Scientist: The target is the 14-3-3-like protein GF14 iota isoform X1 from Camelina sativa. The site is largely helical, with basic and hydrophobic side chains, and the binder is a nanobody.

Target sequence: MSSSGSDKERETFVYMTKLSEQAERYDEMVETMKKVARVNSELTVEERNRLSVGYKNVIRARRASWKIMSSIKQNEECKGNESNVKHIKGYRQKVEDELANICQDILKPH

Starting nanobody: QVQLVESGGGLVQSGDSLRLSCTASGRFQYTDSMGWYRQAPGKRRELVADIDDDGITNYADSVKGRFTISRDNTKDTVYLQMNSLKPEDTAVYYCNAKYALGRLQYWGKGTQVTVSS

A model of the two together, with the target as the first chain:
């Protein structure tokens, strides 16, 4: 059962995921691709692959951020900058929480 | 849900080789690391080898130079090549996958490896 409006809306979301991928805006790419899945719960092979690419890049970015924060934290510890270490821990925790949420999303698709 | 399916175990003689494989449910590329643990009767489960997302490997001292871990990202599979097997390598071998910086871990059901003298 298809709706003309629903089919056009789906096609727009698919096109927008392609644009966001080309623009390397992976957070948006993943969110838009999830909208495709919600309009129609069955994704094509190509669409599933594109979602996978999006998630991989989103995860990679958070891991990279985490590694950078950990390196900066170590440097500040060596300098004895305890206030900065506390700030870095807070920011790193935010990245850790985002990564955990992303992985939960992947492991329990809707 | 992540499911890990091991294969390649069996009964071999000392000095033989075996290759274990572990296939994930299509979530393999999202792991922080994958690896192999083993548990012999009456012993604690111990790390054998792991490989992280960057391809960096780590091995137990008892298997260095004999075992090789590798990843095939195109097939969602991790392999353990076990050469020069010894009776003390006899154990159930478990595949392990870690996500979200270790906050989430998944285990396979295990595959038996038995090395007779």

Colleague: All structures and outcomes here are computed, not measured. Numbering runs sequentially along each chain rather than following an antibody scheme.

Scientist: Binder Y30, in CDR1, hydrogen-bonds to target S52 and lies against Y55, K56, I59 and I106. True or false: Y30→F binds less tightly than the starting design.

Colleague: False; it is predicted to bind more tightly and is kept. The ring retains its neighbors without the hydrogen bond, suggesting the hydroxyl is dispensable in this partly hydrophobic spot.

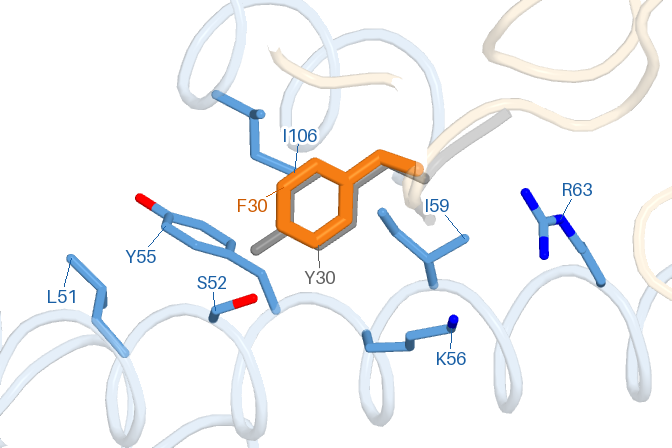
Y30→F near target S52, Y55, K56, I59 and I106, with the old side chain gray, the new orange and target residues blue. Only one of the repeated predictions is pictured each time, with dashes for its possible hydrogen bonds; the text goes by what most predictions agree on, which may be fewer bonds.

Scientist: In CDR3, A100 touches target L99, A100 and C103, and Y106 touches target L107. What does A100→I/Y106→R do to affinity?

Colleague: Predicted affinity falls sharply, with no reliable binding arrangement. Crowding at binder position 100 or charge beside the target leucine could be responsible.

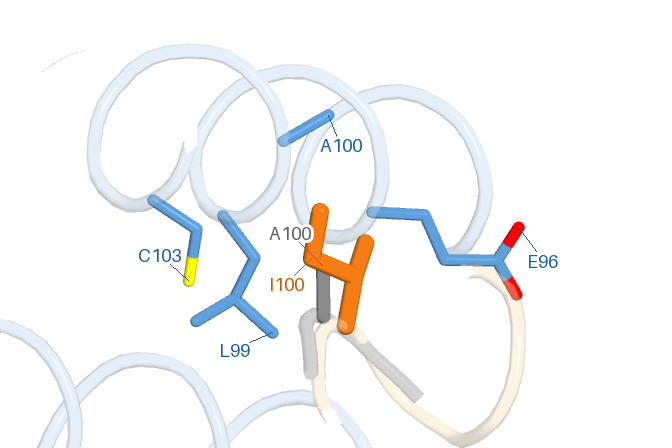
A100→I near target L99, A100 and C103.

Scientist: Binder F30 sits among target S52, Y55, K56, I59 and I106. Does F30→L improve recognition?

Colleague: No, predicted recognition worsens. Leucine loses target S52 and I106, probably filling the space less well, although binder F28 gains contacts nearby.

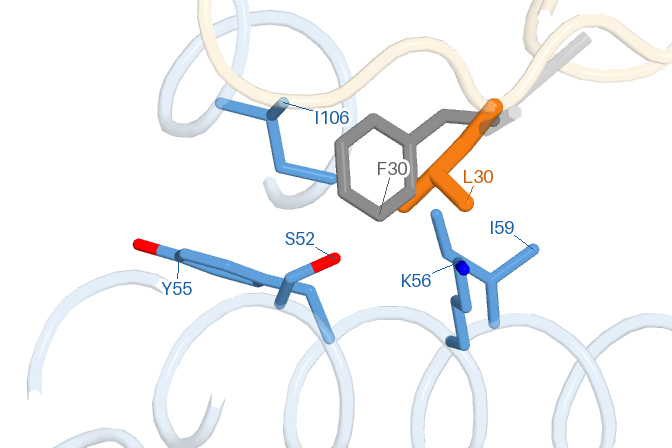
F30→L near target Y55, K56 and I59.

Scientist: D32, in CDR1, forms a salt bridge with target R63. Is D32→E stronger or weaker than the best design so far?

Colleague: Weaker, as modelled. Glutamate touches R63 without the bridge, and binder F30 and T31 lose their backbone hydrogen bonds to it. The longer acid seems to fit poorly.

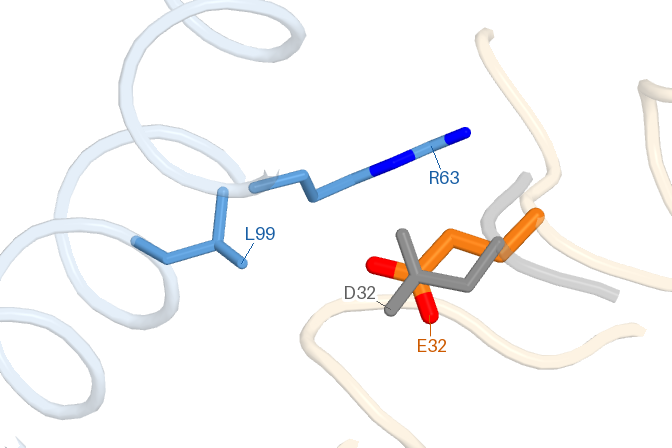
D32→E near target R63.

Scientist: L101, in CDR3, rests against target W66 and L99. If I order L101→G, should I expect better or worse binding?

Colleague: Expect much worse; no dependable placement emerges. Glycine presumably leaves that hydrophobic patch uncovered and loosens the loop.

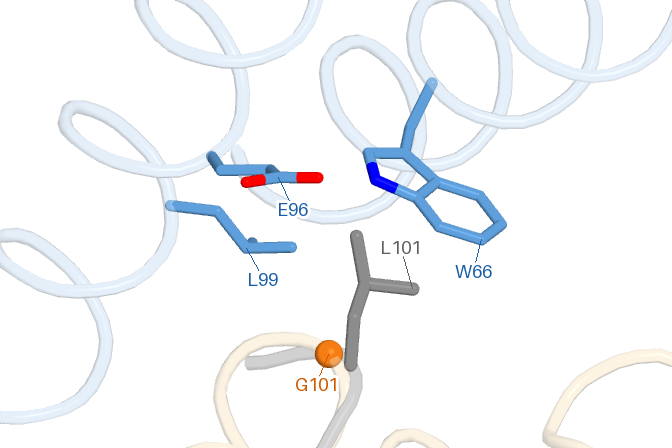
L101→G near target W66 and L99.

Scientist: R103, in CDR3, pairs with target D97 and hydrogen-bonds to the backbone of target E96. Where does R103→T stand?

Colleague: Far behind in the predictions, with its position on the target uncertain. Threonine likely lacks the reach and charge for this acidic patch.

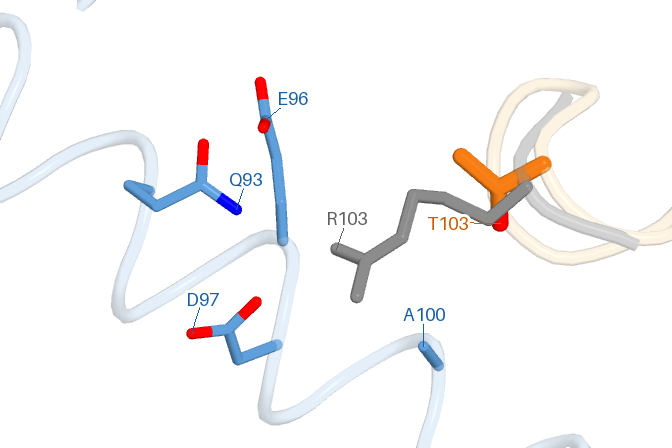
R103→T near target E96 and D97.

Scientist: M34, in CDR1, makes no lasting target contact. True or false: M34→V binds less tightly.

Colleague: False; predicted binding tightens, and it carries forward. Valine also stays off the target, while binder D53 gains contact with target R63. The effect may be indirect, through loop support.

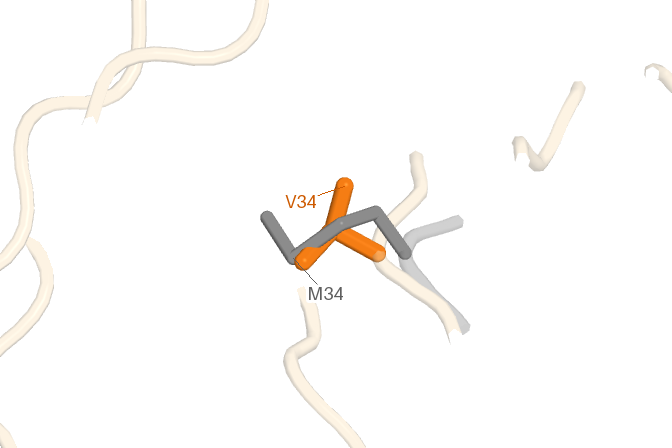
M34→V, with no target residue close enough to draw.

Scientist: What is the effect of F30→G, removing the ring that meets target S52, Y55, K56, I59 and I106?

Colleague: Computed affinity drops steeply. Only the backbone hydrogen bond to target R63 survives there, and binder D53 loses its bridge to target R60. The ring appears to anchor CDR1.

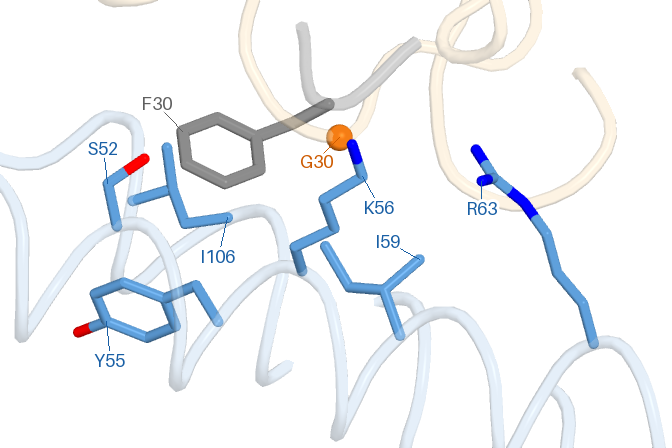
F30→G near target Y55, K56, I59 and R63.

Scientist: D54, in CDR2, grazes target K67, and Y99, in CDR3, touches target C103 and L107. Does D54→E/Y99→N improve recognition?

Colleague: No, it is predicted to be far worse. Glutamate bridges to K67, but asparagine loses L107, and binder F30 slips from target S52, Y55 and K56. Lost hydrophobic coverage may contribute, though the pair doesn't isolate it.

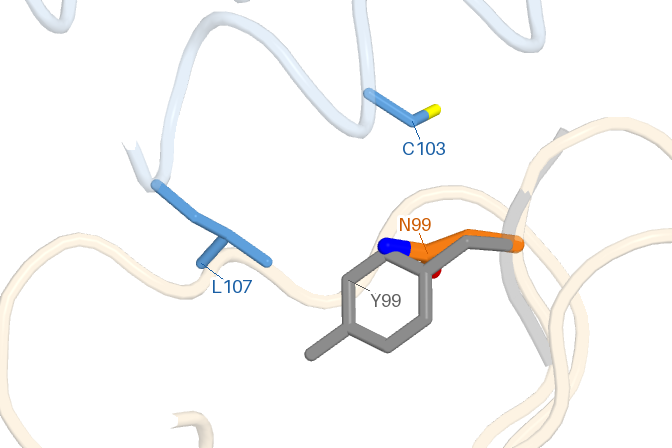
Y99→N near target C103 and L107.

Scientist: Q29, in CDR1, touches target K56, and binder A100 meets target L99, A100 and C103. Is Q29→Y/A100→I stronger or weaker?

Colleague: Weaker, by prediction. Tyrosine adds contact with target S52, but isoleucine loses target L99 and binder Y99 loses target C103. Crowding at binder position 100 is plausible but unproven.

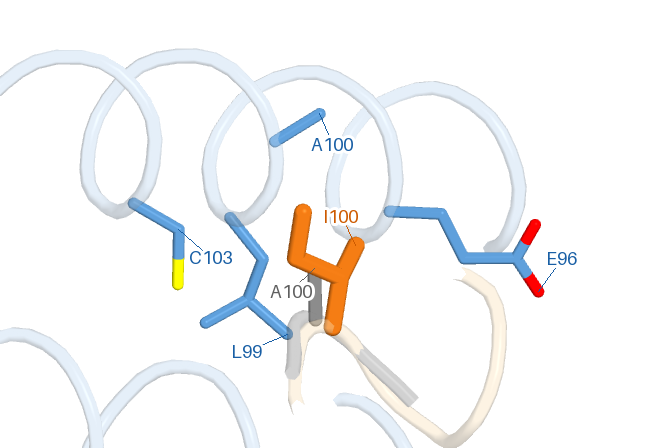
A100→I beside target L99, A100 and C103.

Scientist: With binder Q29 on target K56 and binder Y99 on target C103 and L107, would Q29→S/Y99→F bind better or worse?

Colleague: Worse; expected binding drops. Phenylalanine keeps both contacts, serine hardly reaches K56, and binder D53 loses its bridge to target R60. Either substitution could be responsible.

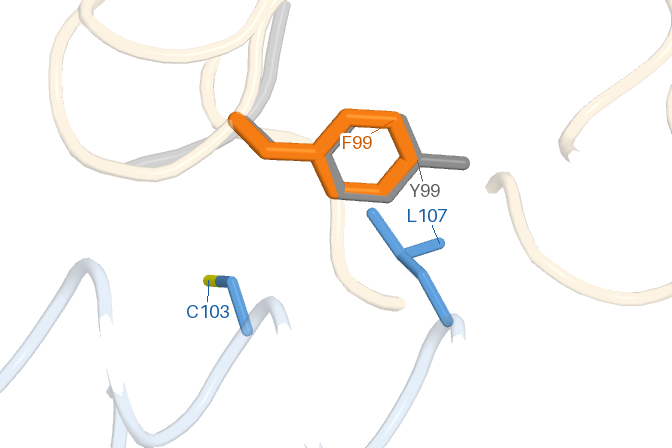
Y99→F near target C103 and L107.

Scientist: D53, in CDR2, bridges to target R60 and R63, while binder L101 covers target W66 and L99. Where does D53→S/L101→E stand?

Colleague: Behind, as computed. Serine loses the bridges, and glutamate keeps only W66. Removing an acid beside arginines and adding one at a hydrophobic patch could both hurt.

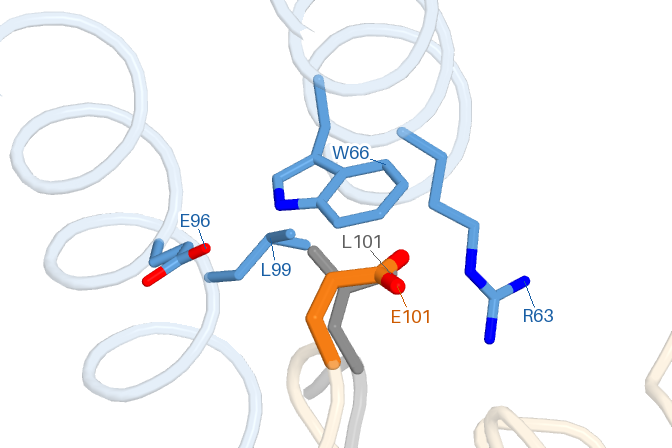
L101→E near target W66 and L99.

Scientist: With binder V34 in place, F30 still spans target S52, Y55, K56, I59 and I106. True or false: F30→L now binds less tightly.

Colleague: True, according to the prediction. Leucine keeps I106 this time but again misses S52, consistent with a broad ring fitting better.

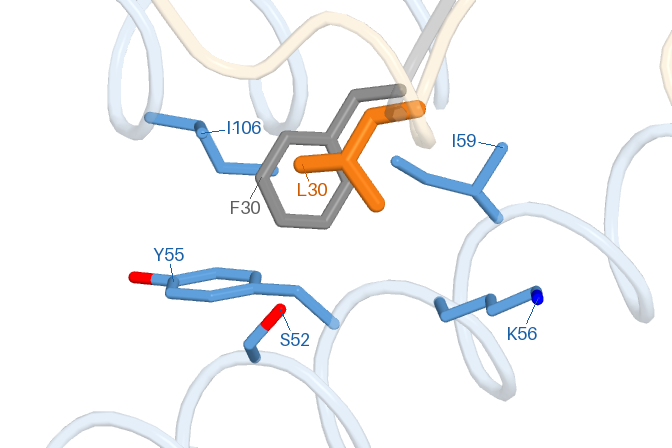
F30→L beside target S52, Y55, K56, I59 and I106.

Scientist: Binder Y99 leans on target C103 and L107. How does Y99→W affect affinity?

Colleague: Modelled affinity decreases. Tryptophan keeps both contacts, but binder R27 stops resting against target I106, and binder D53 loses its bridge to target R60. The larger ring may shift the fit.

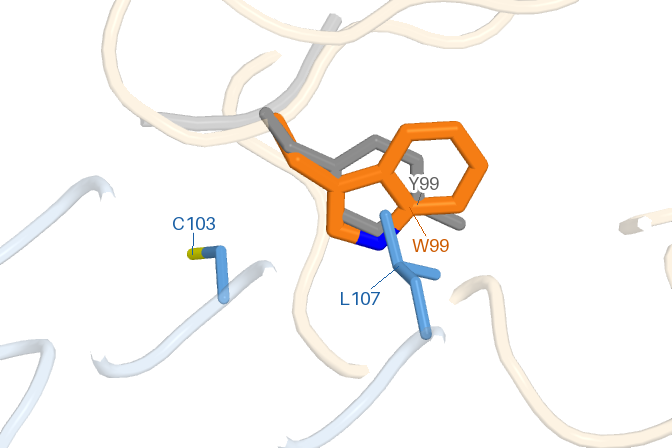
Y99→W near target C103 and L107.

Scientist: Binder D54 only brushes target K67. Does D54→E alone improve recognition?

Colleague: No; predicted recognition is about unchanged, so it isn't kept. A bridge to K67 appears while binder D53's bridge to target R60 goes, perhaps an even trade. That points to Y99→N as the main liability in the earlier pair.

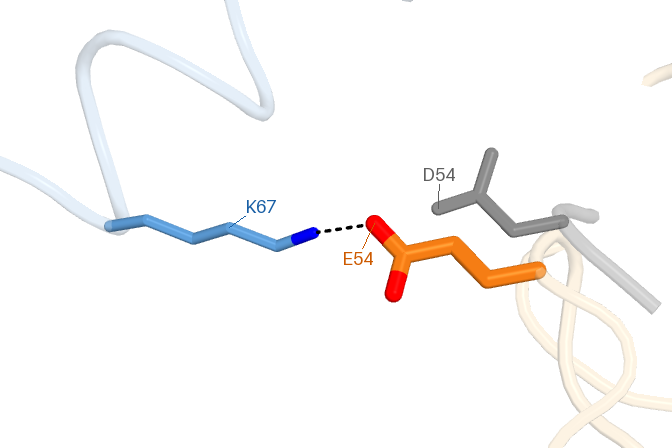
D54→E near target K67.

Scientist: Binder A100 nestles against target L99, A100 and C103, and binder R103 pairs with target D97. Is A100→S/R103→L stronger or weaker?

Colleague: Much weaker by prediction, with no trustworthy complex. Losing the arginine could suffice, as with threonine, so serine's share is unknown.

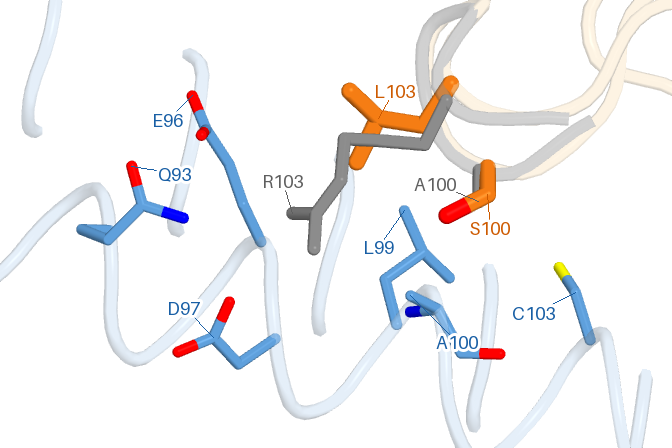
A100→S/R103→L near target D97, L99, A100 and C103.

Scientist: Binder D54 skims target K67, and L104, in CDR3, touches target C103. Would D54→A/L104→Y bind better or worse?

Colleague: Better; predicted binding improves, and both carry forward. Alanine makes no lasting contact, and binder D53 loses its bridge to target R60. Tyrosine covers target A100, C103 and L107 and hydrogen-bonds to the backbone of that A100. This likely helps, though it isn't tested alone.

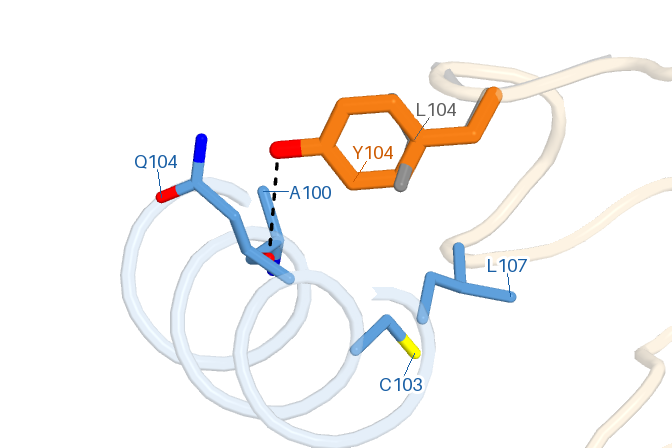
L104→Y near target A100, C103 and L107.

Scientist: Neither F28, in CDR1, nor binder A54 holds a lasting target contact. Where does F28→L/A54→D stand against the best design so far?

Colleague: Ahead in the predictions, and both are kept. Leucine stays off the target, while the restored D54 and its neighbor D53 both bridge to target R60. Charge pairing may explain the gain, but leucine could contribute indirectly.

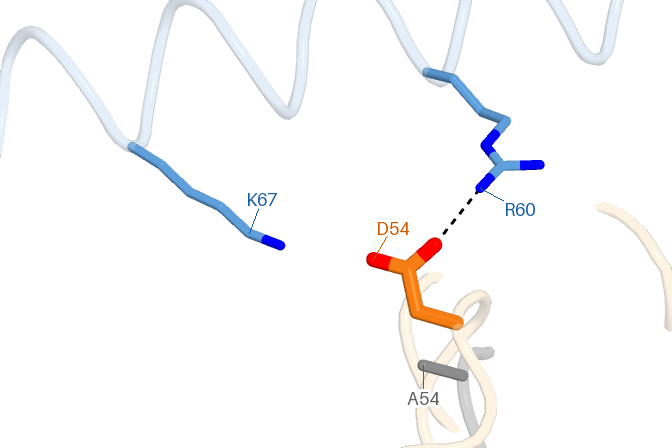
A54→D near target R60 and K67.

Scientist: Which design is best overall?

Colleague: That last variant, which differs from the start by F28→L/Y30→F/M34→V/L104→Y. It is predicted to bind far better than the start, with a confidently modelled interface.

Final nanobody: QVQLVESGGGLVQSGDSLRLSCTASGRLQFTDSVGWYRQAPGKRRELVADIDDDGITNYADSVKGRFTISRDNTKDTVYLQMNSLKPEDTAVYYCNAKYALGRYQYWGKGTQVTVSS

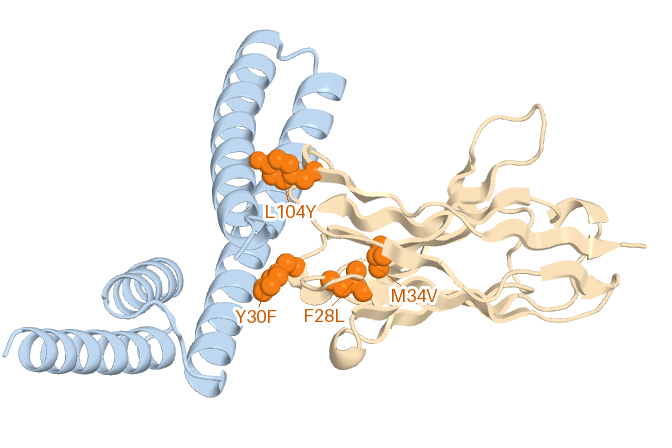
The final complex, with the target pale blue, the binder pale orange and side chains that differ from the start as orange spheres.

Scientist: So what does this target want from a binder?

Colleague: The predictions favor hydrophobic anchors alongside matched charges. Binder F30 fills the space by target Y55, I59 and I106, and binder L101 covers target W66 and L99. Binder D32, D53 and D54 meet the basic patch around target R60 and R63, while binder R103 reaches target D97. Tyrosines at binder positions 99, 104 and 106 gather around target L107. Alanine at binder position 100 and valine at 34 are worth keeping.

They argue against shrinking binder F30, stripping L101 to glycine, lengthening D32, replacing R103 with a neutral residue or enlarging Y99. An added salt bridge alone doesn't ensure better predicted binding, since neighboring contacts can be lost in exchange.